# An antibody Fv against a Lentisphaerota nucleotidyltransferase family protein

The target, a nucleotidyltransferase family protein from a Lentisphaerota bacterium: MKDKQQILSLFESNGGLLRRLGVMRIGLFGSVARGDATRDSDVDVLVEFTRAGHTFDNFNRLCDFLEANIGMNYDLITPQSLKPRVRQKVANEVQYAAFAG

The starting Fv, numbered sequentially along each chain: VH: QVQLVESGGGVVQPGGSLRLSCAASGFTFSKHFMHWVRQVPGKGLEWVAIIFRPHALKYYADSVQGRFTISRDNSKKTLFLRMNSLRAEDTAVYYCAKNDRDATAGPYWGQGTLVTVSS VL: DIQMTQSPSTLSASVGDRVTITCRASQGISNYLAWYQQKPGKAPKLLIYKASILQSGVPSRFSGSGSGTEFTLTITSLQPEDFATYYCQQYRFPFTFGQGTKVEIK

A model of the two together, with the target as the first chain:
Amino acid sequence: MKDKQQILSLFESNGGLLRRLGVMRIGLFGSVARGDATRDSDVDVLVEFTRAGHTFDNFNRLCDFLEANIGMNYDLITPQSLKPRVRQKVANEVQYAAFAG
Amino acid sequence: QVQLVESGGGVVQPGGSLRLSCAASGFTFSKHFMHWVRQVPGKGLEWVAIIFRPHALKYYADSVQGRFTISRDNSKKTLFLRMNSLRAEDTAVYYCAKNDRDATAGPYWGQGTLVTVSS
Amino acid sequence: DIQMTQSPSTLSASVGDRVTITCRASQGISNYLAWYQQKPGKAPKLLIYKASILQSGVPSRFSGSGSGTEFTLTITSLQPEDFATYYCQQYRFPFTFGQGTKVEIK
């Protein structure tokens, strides 16, 4: 199971690539973000794209990046896809990567 | 040789439930968006739902929101549609479909499975 | 939802004819438009995606054009196997199909 800080560092180290994919913000939520992940837990990733970058192609390329770097046990969600109850729960626990400018 | 095979259709009373399955082969299932599309006999195509790779991001047509649930089991290479609170207007042939880089419903479609909602 | 309106609903044509089907979106969809052919008892077949790109294996007599809200499918020399129903699909979001255009033998 990948560690929260290791994954956030991965995102921070790849800020240039992520920006080229239209990523405005990317963070972790769920059990990995809370620190109670088990071996069977998925890595729950929240992504916000720019309007122009919110394409199926960029979504696919981000999935390819995640699979190559953190493996197959992940999920990728946008805030807009969440019901209000779930969005609020996610907002309370999400930890965003800090892109260097 | 992509193959998509739907099953689970049948006759059900209004208010009833069904679970459709789509068995997939010939591609890496977990890396693809999957769709359900339906066609009422004698009418046109209606998109029903999409599930993104790998499995949690989902969207539904307004006509089925809150009643239908799309899901996938990537280890079994199977797409599902659980249909609750069925209505006469849900009578249709239901197709599963795949595209990996775009959100078109094709080029790959199953043969379809018929759902009939009748009293 | 983005409404897709096809015209005509039914079209009578002869082998060899040039036929044109139009599809109008209720709001701009850029080039996120696909065309499908469907014959009775069969699943739809993708012909064109991104408004103008021919799917592999589709004959060159099929072409697509347009962007924004107005799109056209053209068959430059109608063949016997082209008598079918044609659908446009927008995939900008959400996903909607046009009501279909039936191309019948004259």
């Amino acid at each position: 199971m990948k560690d929260k800080q290791q994954i956030l560092s991965l995102f921070e180290s790849n800020g240039g690539l992520l920006r080229r994919l239209g990523v405005m913000r990317i963070g972790l939520f769920g059990s990995v973000a809370r620190g109670d992940a088990t071996r069977d837990s998925d890595v729950d990733v929240l992504v916000e794209f720019t309007r122009a970058g919110h394409t199926f192609d960029n979504f696919n390329r981000l999935c390819d990046f995640l699979e190559a770097n953190i493996g197959m046990n992940y999920d990728l969600i946008t805030p807009q896809s969440l019901k209000p109850r779930v969005r609020q729960k996610v907002a309370n626990e999400v930890q965003y990567a800090a892109f260097a400018g | 040789q992509v193959q998509l095979v739907e099953s689970g259709g049948g006759v059900v009373q209004p208010g009833g439930s069904l679970r459709l399955s789509c068995a997939a082969s010939g591609f890496t299932f977990s890396k693809h968006f999957m769709h359900w599309v339906r066609q009422v006999p004698g009418k046109g195509l209606e998109w029903v739902a999409i599930i993104f790779r790998p499995h949690a991001l989902k969207y539904y047509a307004d006509s089925v929101q809150g009643r239908f649930t799309i899901s996938r089991d990537n280890s079994k290479k199977t797409l599902f549609l659980r249909m609750n609170s069925l209505r006469a207007e849900d009578t249709a042939v239901y197709y599963c479909a795949k595209n990996d880089r775009d959100a078109t419903a094709g080029p790959y479609w199953g043969q379809g499975t018929l759902v009939t909602v009748s009293s | 939802d983005i409404q897709m309106t096809q015209s005509p609903s039914t079209l009578s044509a002869s082998v060899g004819d040039r036929v044109t089907i139009t599809c109008r979106a209720s709001q701009g969809i850029s080039n996120y438009l696909a065309w499908y052919q469907q014959k009775p008892g069969k699943a739809p077949k993708l012909l064109i995606y991104k408004a103008s790109i021919l799917q592999s294996g589709v004959p060159s007599r099929f072409s697509g054009s347009g962007s924004g809200t107005e799109f056209t499918l053209t068959i430059t020399s109608l063949q016997p196997e082209d008598f079918a129903t044609y659908y446009c699909q927008q995939y900008r979001f959400p996903f909607t199909f046009g009501q279909g255009t039936k191309v019948e033998i004259k």

All structures and binding effects here are inferred by computation, not observed experimentally.

## The heavy-chain loops and the target helix

The mutant with heavy-chain S30M, K31N and A103R is predicted to bind far less well than the parent sequence. In the parent, S30 grazes target M72, K31 forms a salt bridge with target E67, and A103 rests against target F56. The mutant has no reliable pose, but removing one useful charge and placing another against an aromatic ring could both hurt.

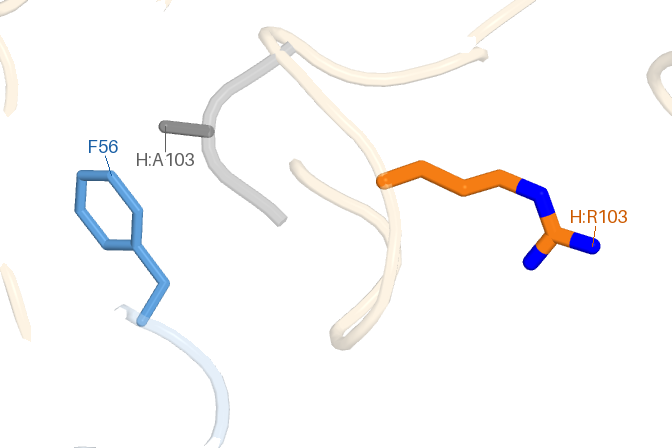
Heavy-chain A103R, laid onto the parent's pose near target F56, with the old side chain gray, the new one orange and target residues blue. In every panel, a dashed line is a polar contact in that particular model; some don't hold up in repeat predictions, and the text doesn't count them.

For heavy-chain F52Y, R53Q and L57S, the prediction is a large loss of affinity, with no dependable placement. These CDR-H2 positions normally cover target F56 and F59 through F52, and target F59 and S81 through L57. R53 hydrogen-bonds to target N60, lies against C63 and pairs with D64 and E67, salt bridges that glutamine cannot make.

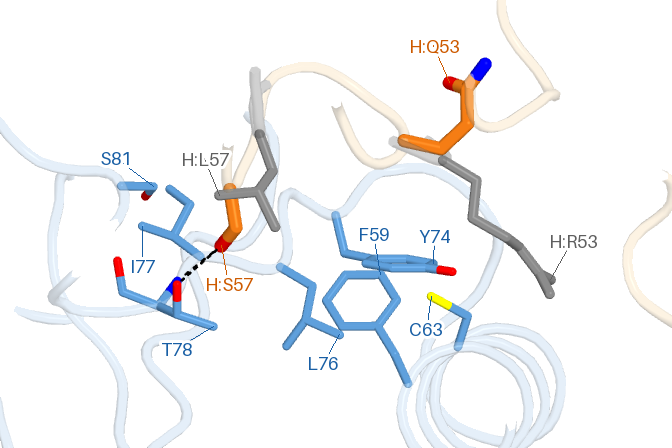
Heavy-chain L57S and R53Q, with target F59, C63, T78 and S81.

After heavy-chain A56Y and A103Y, the Fv is expected to hold the target far more loosely than the parent. A56 sits against target D75 and hydrogen-bonds to it through its backbone, while A103 meets target F56. Tyrosines may crowd these sites, though no trustworthy pose shows it.

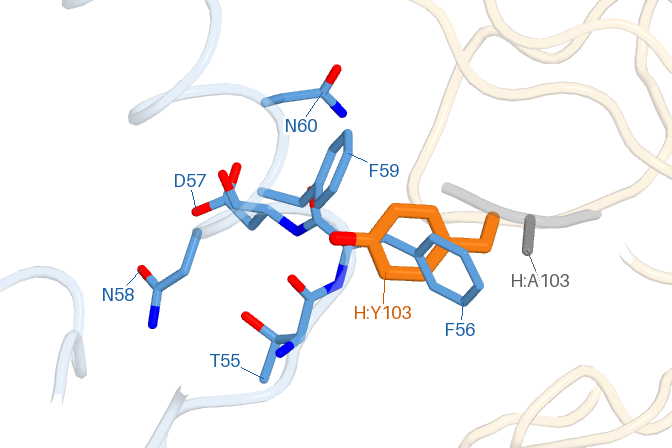
Heavy-chain A103Y, laid onto the parent's pose beside target F56, F59 and N60.

Combining heavy-chain Y59F and D100A with light-chain Y32K gives weaker predicted binding than the parent. The pose changes, and heavy-chain residue 59 moves from target S81 to T55 and F56. Heavy-chain residue 100 loses its backbone hydrogen bond to target N60, and light-chain residue 32 its faint touch on target T55.

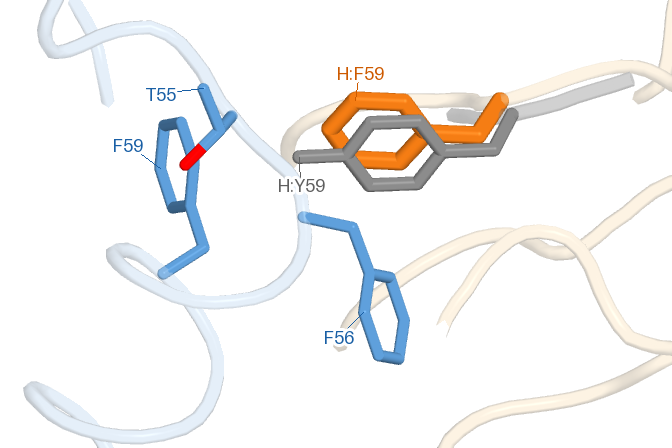
Heavy-chain Y59F near target T55, F56 and F59, with the parent laid onto the new pose.

Heavy-chain F33L with R53S brings a steep fall in computed affinity. No convincing pose remains. F33, in CDR-H1, normally lies against target F56 and F59, and leucine offers them less surface. Serine has neither the reach nor the charge that R53 presents to the helix's acidic residues.

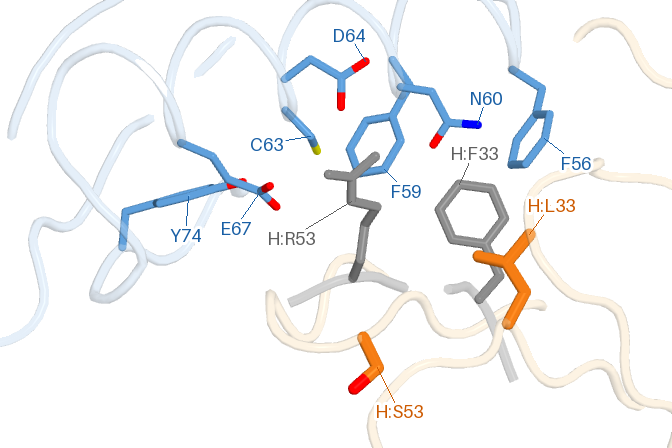
Heavy-chain R53S and F33L, with target F56, F59, N60, D64 and E67.

With heavy-chain K31R, A56S and R101E, the modelled grip is far looser than the parent's, and the pose is uncertain. Arginine keeps the charge that pairs with target E67, and serine adds little bulk beside target D75. I suspect R101E most, since it turns CDR-H3's salt-bridge partner for target D64 into a like charge.

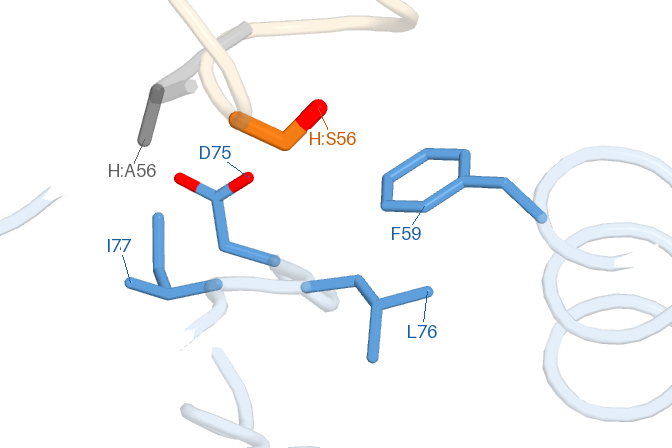
Heavy-chain A56S, laid onto the parent's pose beside target D75, L76 and I77.

## CDR-H2 and the target strand

The heavy-chain A56K and A103M mutant falls far short of the parent in predicted binding. Methionine keeps the contact with target F56, but lysine only brushes target D75, losing alanine's packing and backbone hydrogen bond. New contacts elsewhere, including a hydrogen bond from heavy-chain Y59 to target T78, do not compensate. A complementary charge is apparently not enough at position 56.

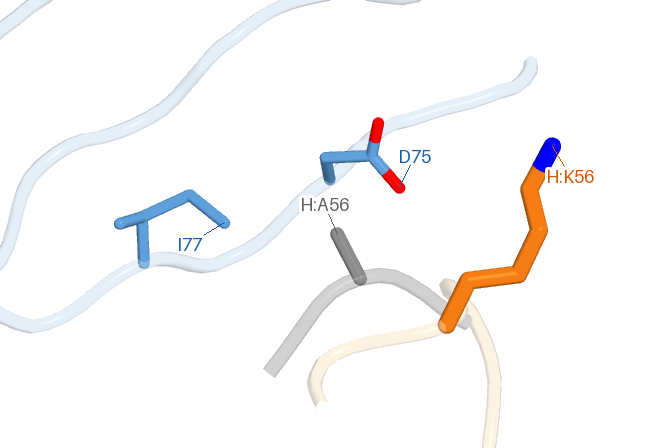
Heavy-chain A56K beside target D75 and I77.

For heavy-chain R53T, P54L and A56S, the calculation gives a large drop in affinity and no reliable pose. Threonine cannot reproduce the salt bridges of R53. Leucine may also disturb the loop where P54 and A56 meet the strand, at target Y74 and D75.

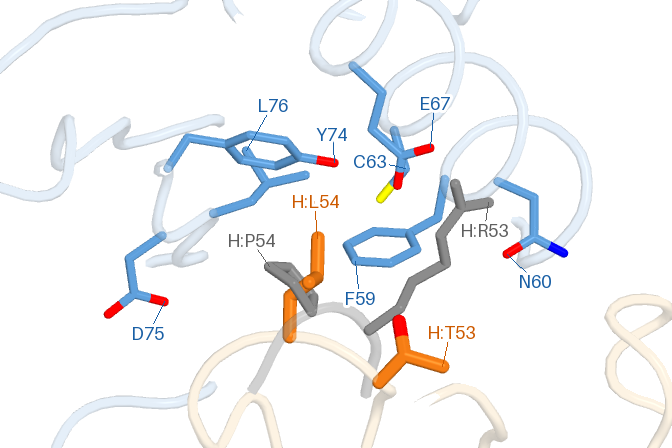
Heavy-chain R53T and P54L, with target N60, E67, Y74 and D75.

After heavy-chain H55S and light-chain Y91F, the Fv is predicted to hold on far more weakly, without a settled placement. H55 normally hydrogen-bonds to target D42 and lies against D75, whereas Y91 hardly reaches target F56. Serine's shorter reach is the likelier problem, though the two replacements are not separated.

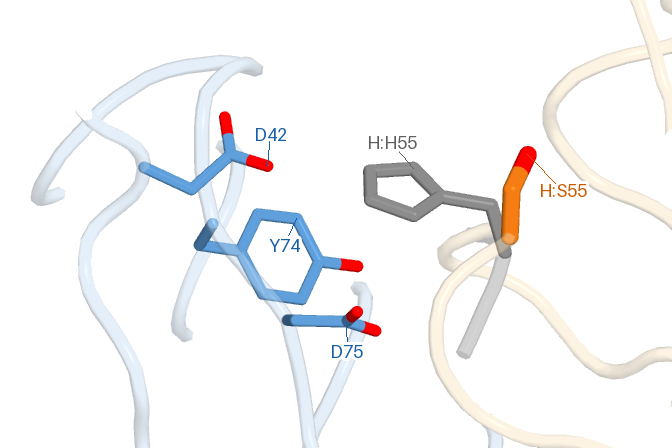
Heavy-chain H55S, laid onto the parent's pose near target D42, Y74 and D75.

The heavy-chain L57S and Y59D mutant underperforms the parent in modelled binding. Serine trades packing on target F59 and S81 for a hydrogen bond to the target L76 backbone, while aspartate loses tyrosine's contact with target S81. Heavy-chain F52 and A103 also leave target F56. New contacts, such as light-chain Y32 with target D57, seem insufficient compensation.

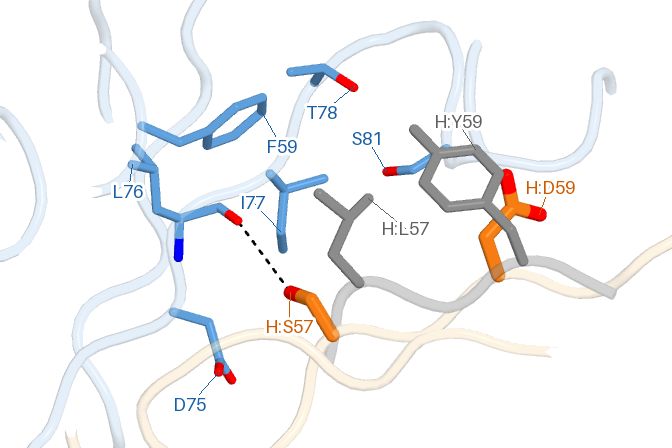
Heavy-chain L57S and Y59D, with target F59, L76 and S81.

Heavy-chain P54G alone lowers the predicted affinity. Proline fits against target Y74 and D75, while glycine only skims D75, although neighbouring heavy-chain H55 gains a backbone hydrogen bond there. The ring probably supplies both contact surface and loop rigidity.

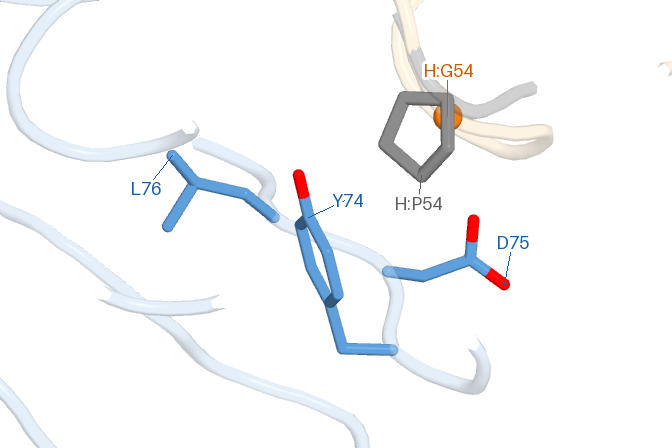
Heavy-chain P54G beside target Y74, D75 and L76.

With heavy-chain R53F, P54L and R101M, the expected hold is far looser than the parent's, and no credible pose emerges. Both arginines that pair with target D64 become hydrophobic, and the proline against the strand goes too. Greasy side chains presumably make poor partners for this acidic patch.

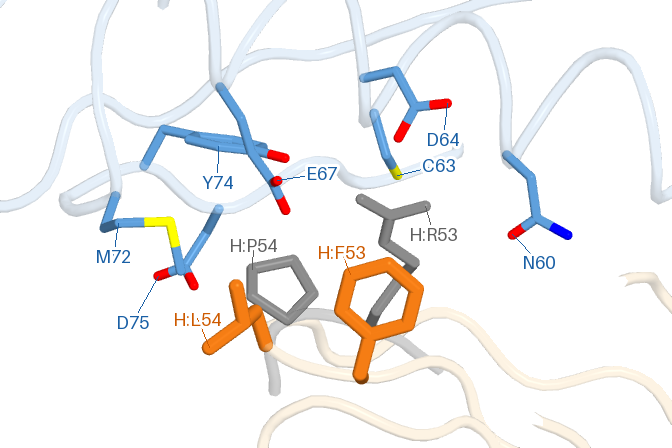
Heavy-chain R53F and P54L, with target N60, D64, E67, Y74 and D75.

## The aromatic patch and its polar rim

The heavy-chain K31R and F52L mutant is predicted to outperform the parent. Arginine keeps the salt bridge to target E67, and leucine still covers target F56 and F59. Light-chain F93 now reaches target F56, while heavy-chain A56 loses its backbone hydrogen bond to target D75. These contacts do not clearly explain the gain or assign it to either replacement. Both enter the parent sequence.

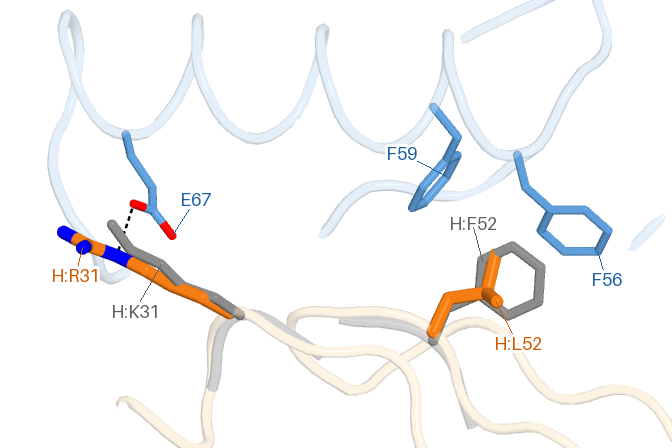
Heavy-chain F52L and K31R, with target F56, F59 and E67.

For heavy-chain L57Q, the predicted outcome is a gain of affinity over this new parent. Leucine here lies against target F59 and I77. Glutamine keeps the F59 contact, packs against target T78, and hydrogen-bonds to that residue's backbone and side chain and to target S81. The backbone bond from heavy-chain A56 to target D75 also returns. A long stem with a polar tip seems to suit this rim, and the replacement is carried forward.

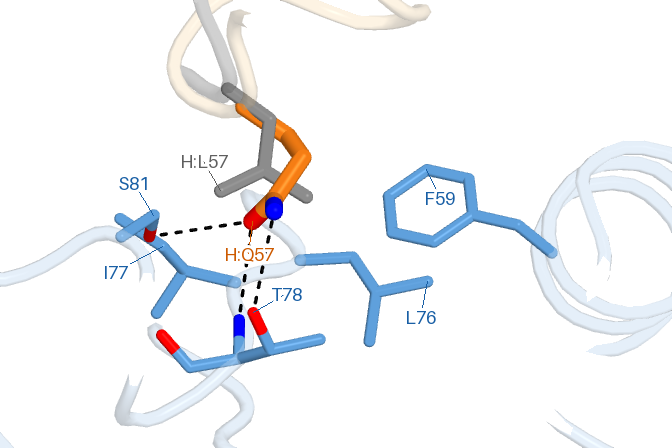
Heavy-chain L57Q, with target F59, I77, T78 and S81.

After heavy-chain R31M, F33T and L52Y, the computed hold is far weaker than the parent's, with no dependable pose. Methionine cannot form the salt bridge to target E67, and both side chains covering target F56 and F59 change. Threonine may be too small there and tyrosine too bulky or polar.

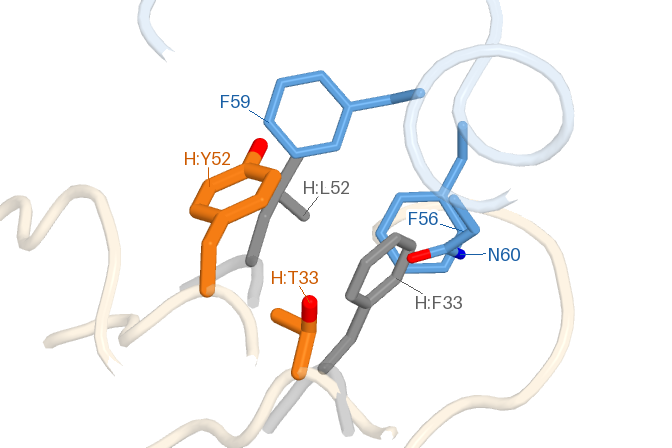
Heavy-chain F33T and L52Y, with target F56, F59 and N60.

The mutant with heavy-chain F33Q and light-chain Y32H is predicted to bind far worse than the parent. Phenylalanine packs against target F56, F59 and N60, but glutamine merely grazes F56, and histidine loses tyrosine's slight contact with target D57. Hydrogen bonds from heavy-chain R53 to target N60 and heavy-chain A56 to target D75 are lost too, suggesting that the ring helps seat its neighbours.

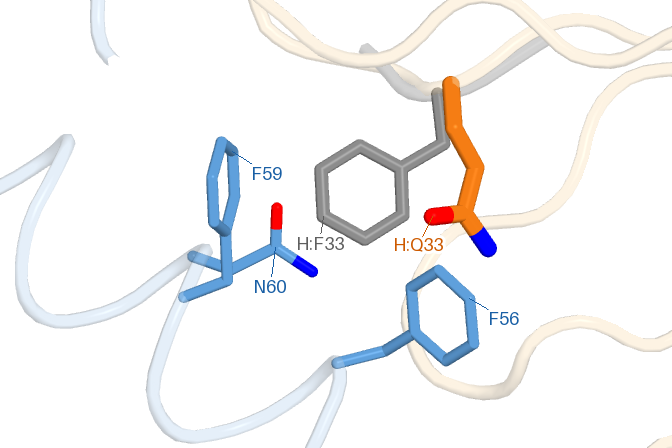
Heavy-chain F33Q beside target F56, F59 and N60.

Heavy-chain H55R and A56S with light-chain F95E raise the predicted affinity above the parent's. Histidine in this parent hydrogen-bonds to target D75, whereas arginine forms a salt bridge with target D42 and still packs on D75. Serine keeps the backbone bond to D75 and adds one from its hydroxyl. Glutamate gives up most of phenylalanine's contact with target F56, while heavy-chain Y59 and light-chain Y32 and R92 gain contacts. Better pairing with the aspartates plausibly drives the gain, though no replacement is isolated. All three are kept.

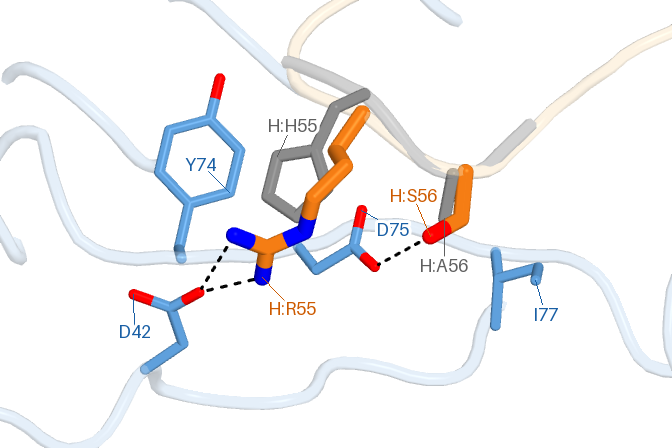
Heavy-chain H55R and A56S, with target D42, Y74, D75 and I77.

## What this target wants from a binder

The best design carries heavy-chain K31R, F52L, H55R, A56S and L57Q with light-chain F95E. It has a confidently modelled interface and is predicted to bind far better than the starting Fv.

Its sequence: VH: QVQLVESGGGVVQPGGSLRLSCAASGFTFSRHFMHWVRQVPGKGLEWVAIILRPRSQKYYADSVQGRFTISRDNSKKTLFLRMNSLRAEDTAVYYCAKNDRDATAGPYWGQGTLVTVSS VL: DIQMTQSPSTLSASVGDRVTITCRASQGISNYLAWYQQKPGKAPKLLIYKASILQSGVPSRFSGSGSGTEFTLTITSLQPEDFATYYCQQYRFPETFGQGTKVEIK

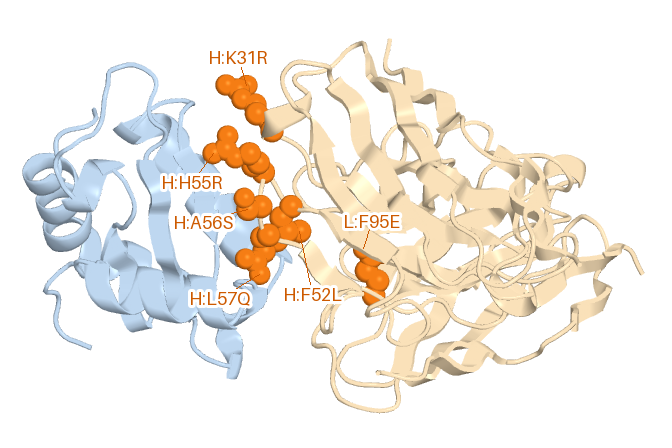
The final complex, with the target pale blue, the binder pale orange and side chains that differ from the start as orange spheres.

The predictions favor a hydrophobic cover over target F56 and F59, centred on heavy-chain F33 and L52. Around it they favor positive charges facing the target's acids: heavy-chain R31 at E67, R53 at D64 and E67, R101 at D64, and R55 at D42. Every mutant lacking R53 is predicted to bind far worse, though each carries other replacements too.

Along the target strand and the residues just beyond it, they favor proline at heavy-chain position 54, a small residue such as serine at 56, and glutamine at 57 to reach target T78 and S81. Only the proline and glutamine are supported by single replacements.

The predictions discourage smaller or polar substitutes for heavy-chain F33, tyrosine at 52, bulky residues at 56 or 103, and loss of positive charge opposite the acidic helix, although these lessons all come from combined replacements. Like charges also remain close in the final model, heavy-chain D102 by target D57 and light-chain K50 by target R61, and whether relieving them helps is untested.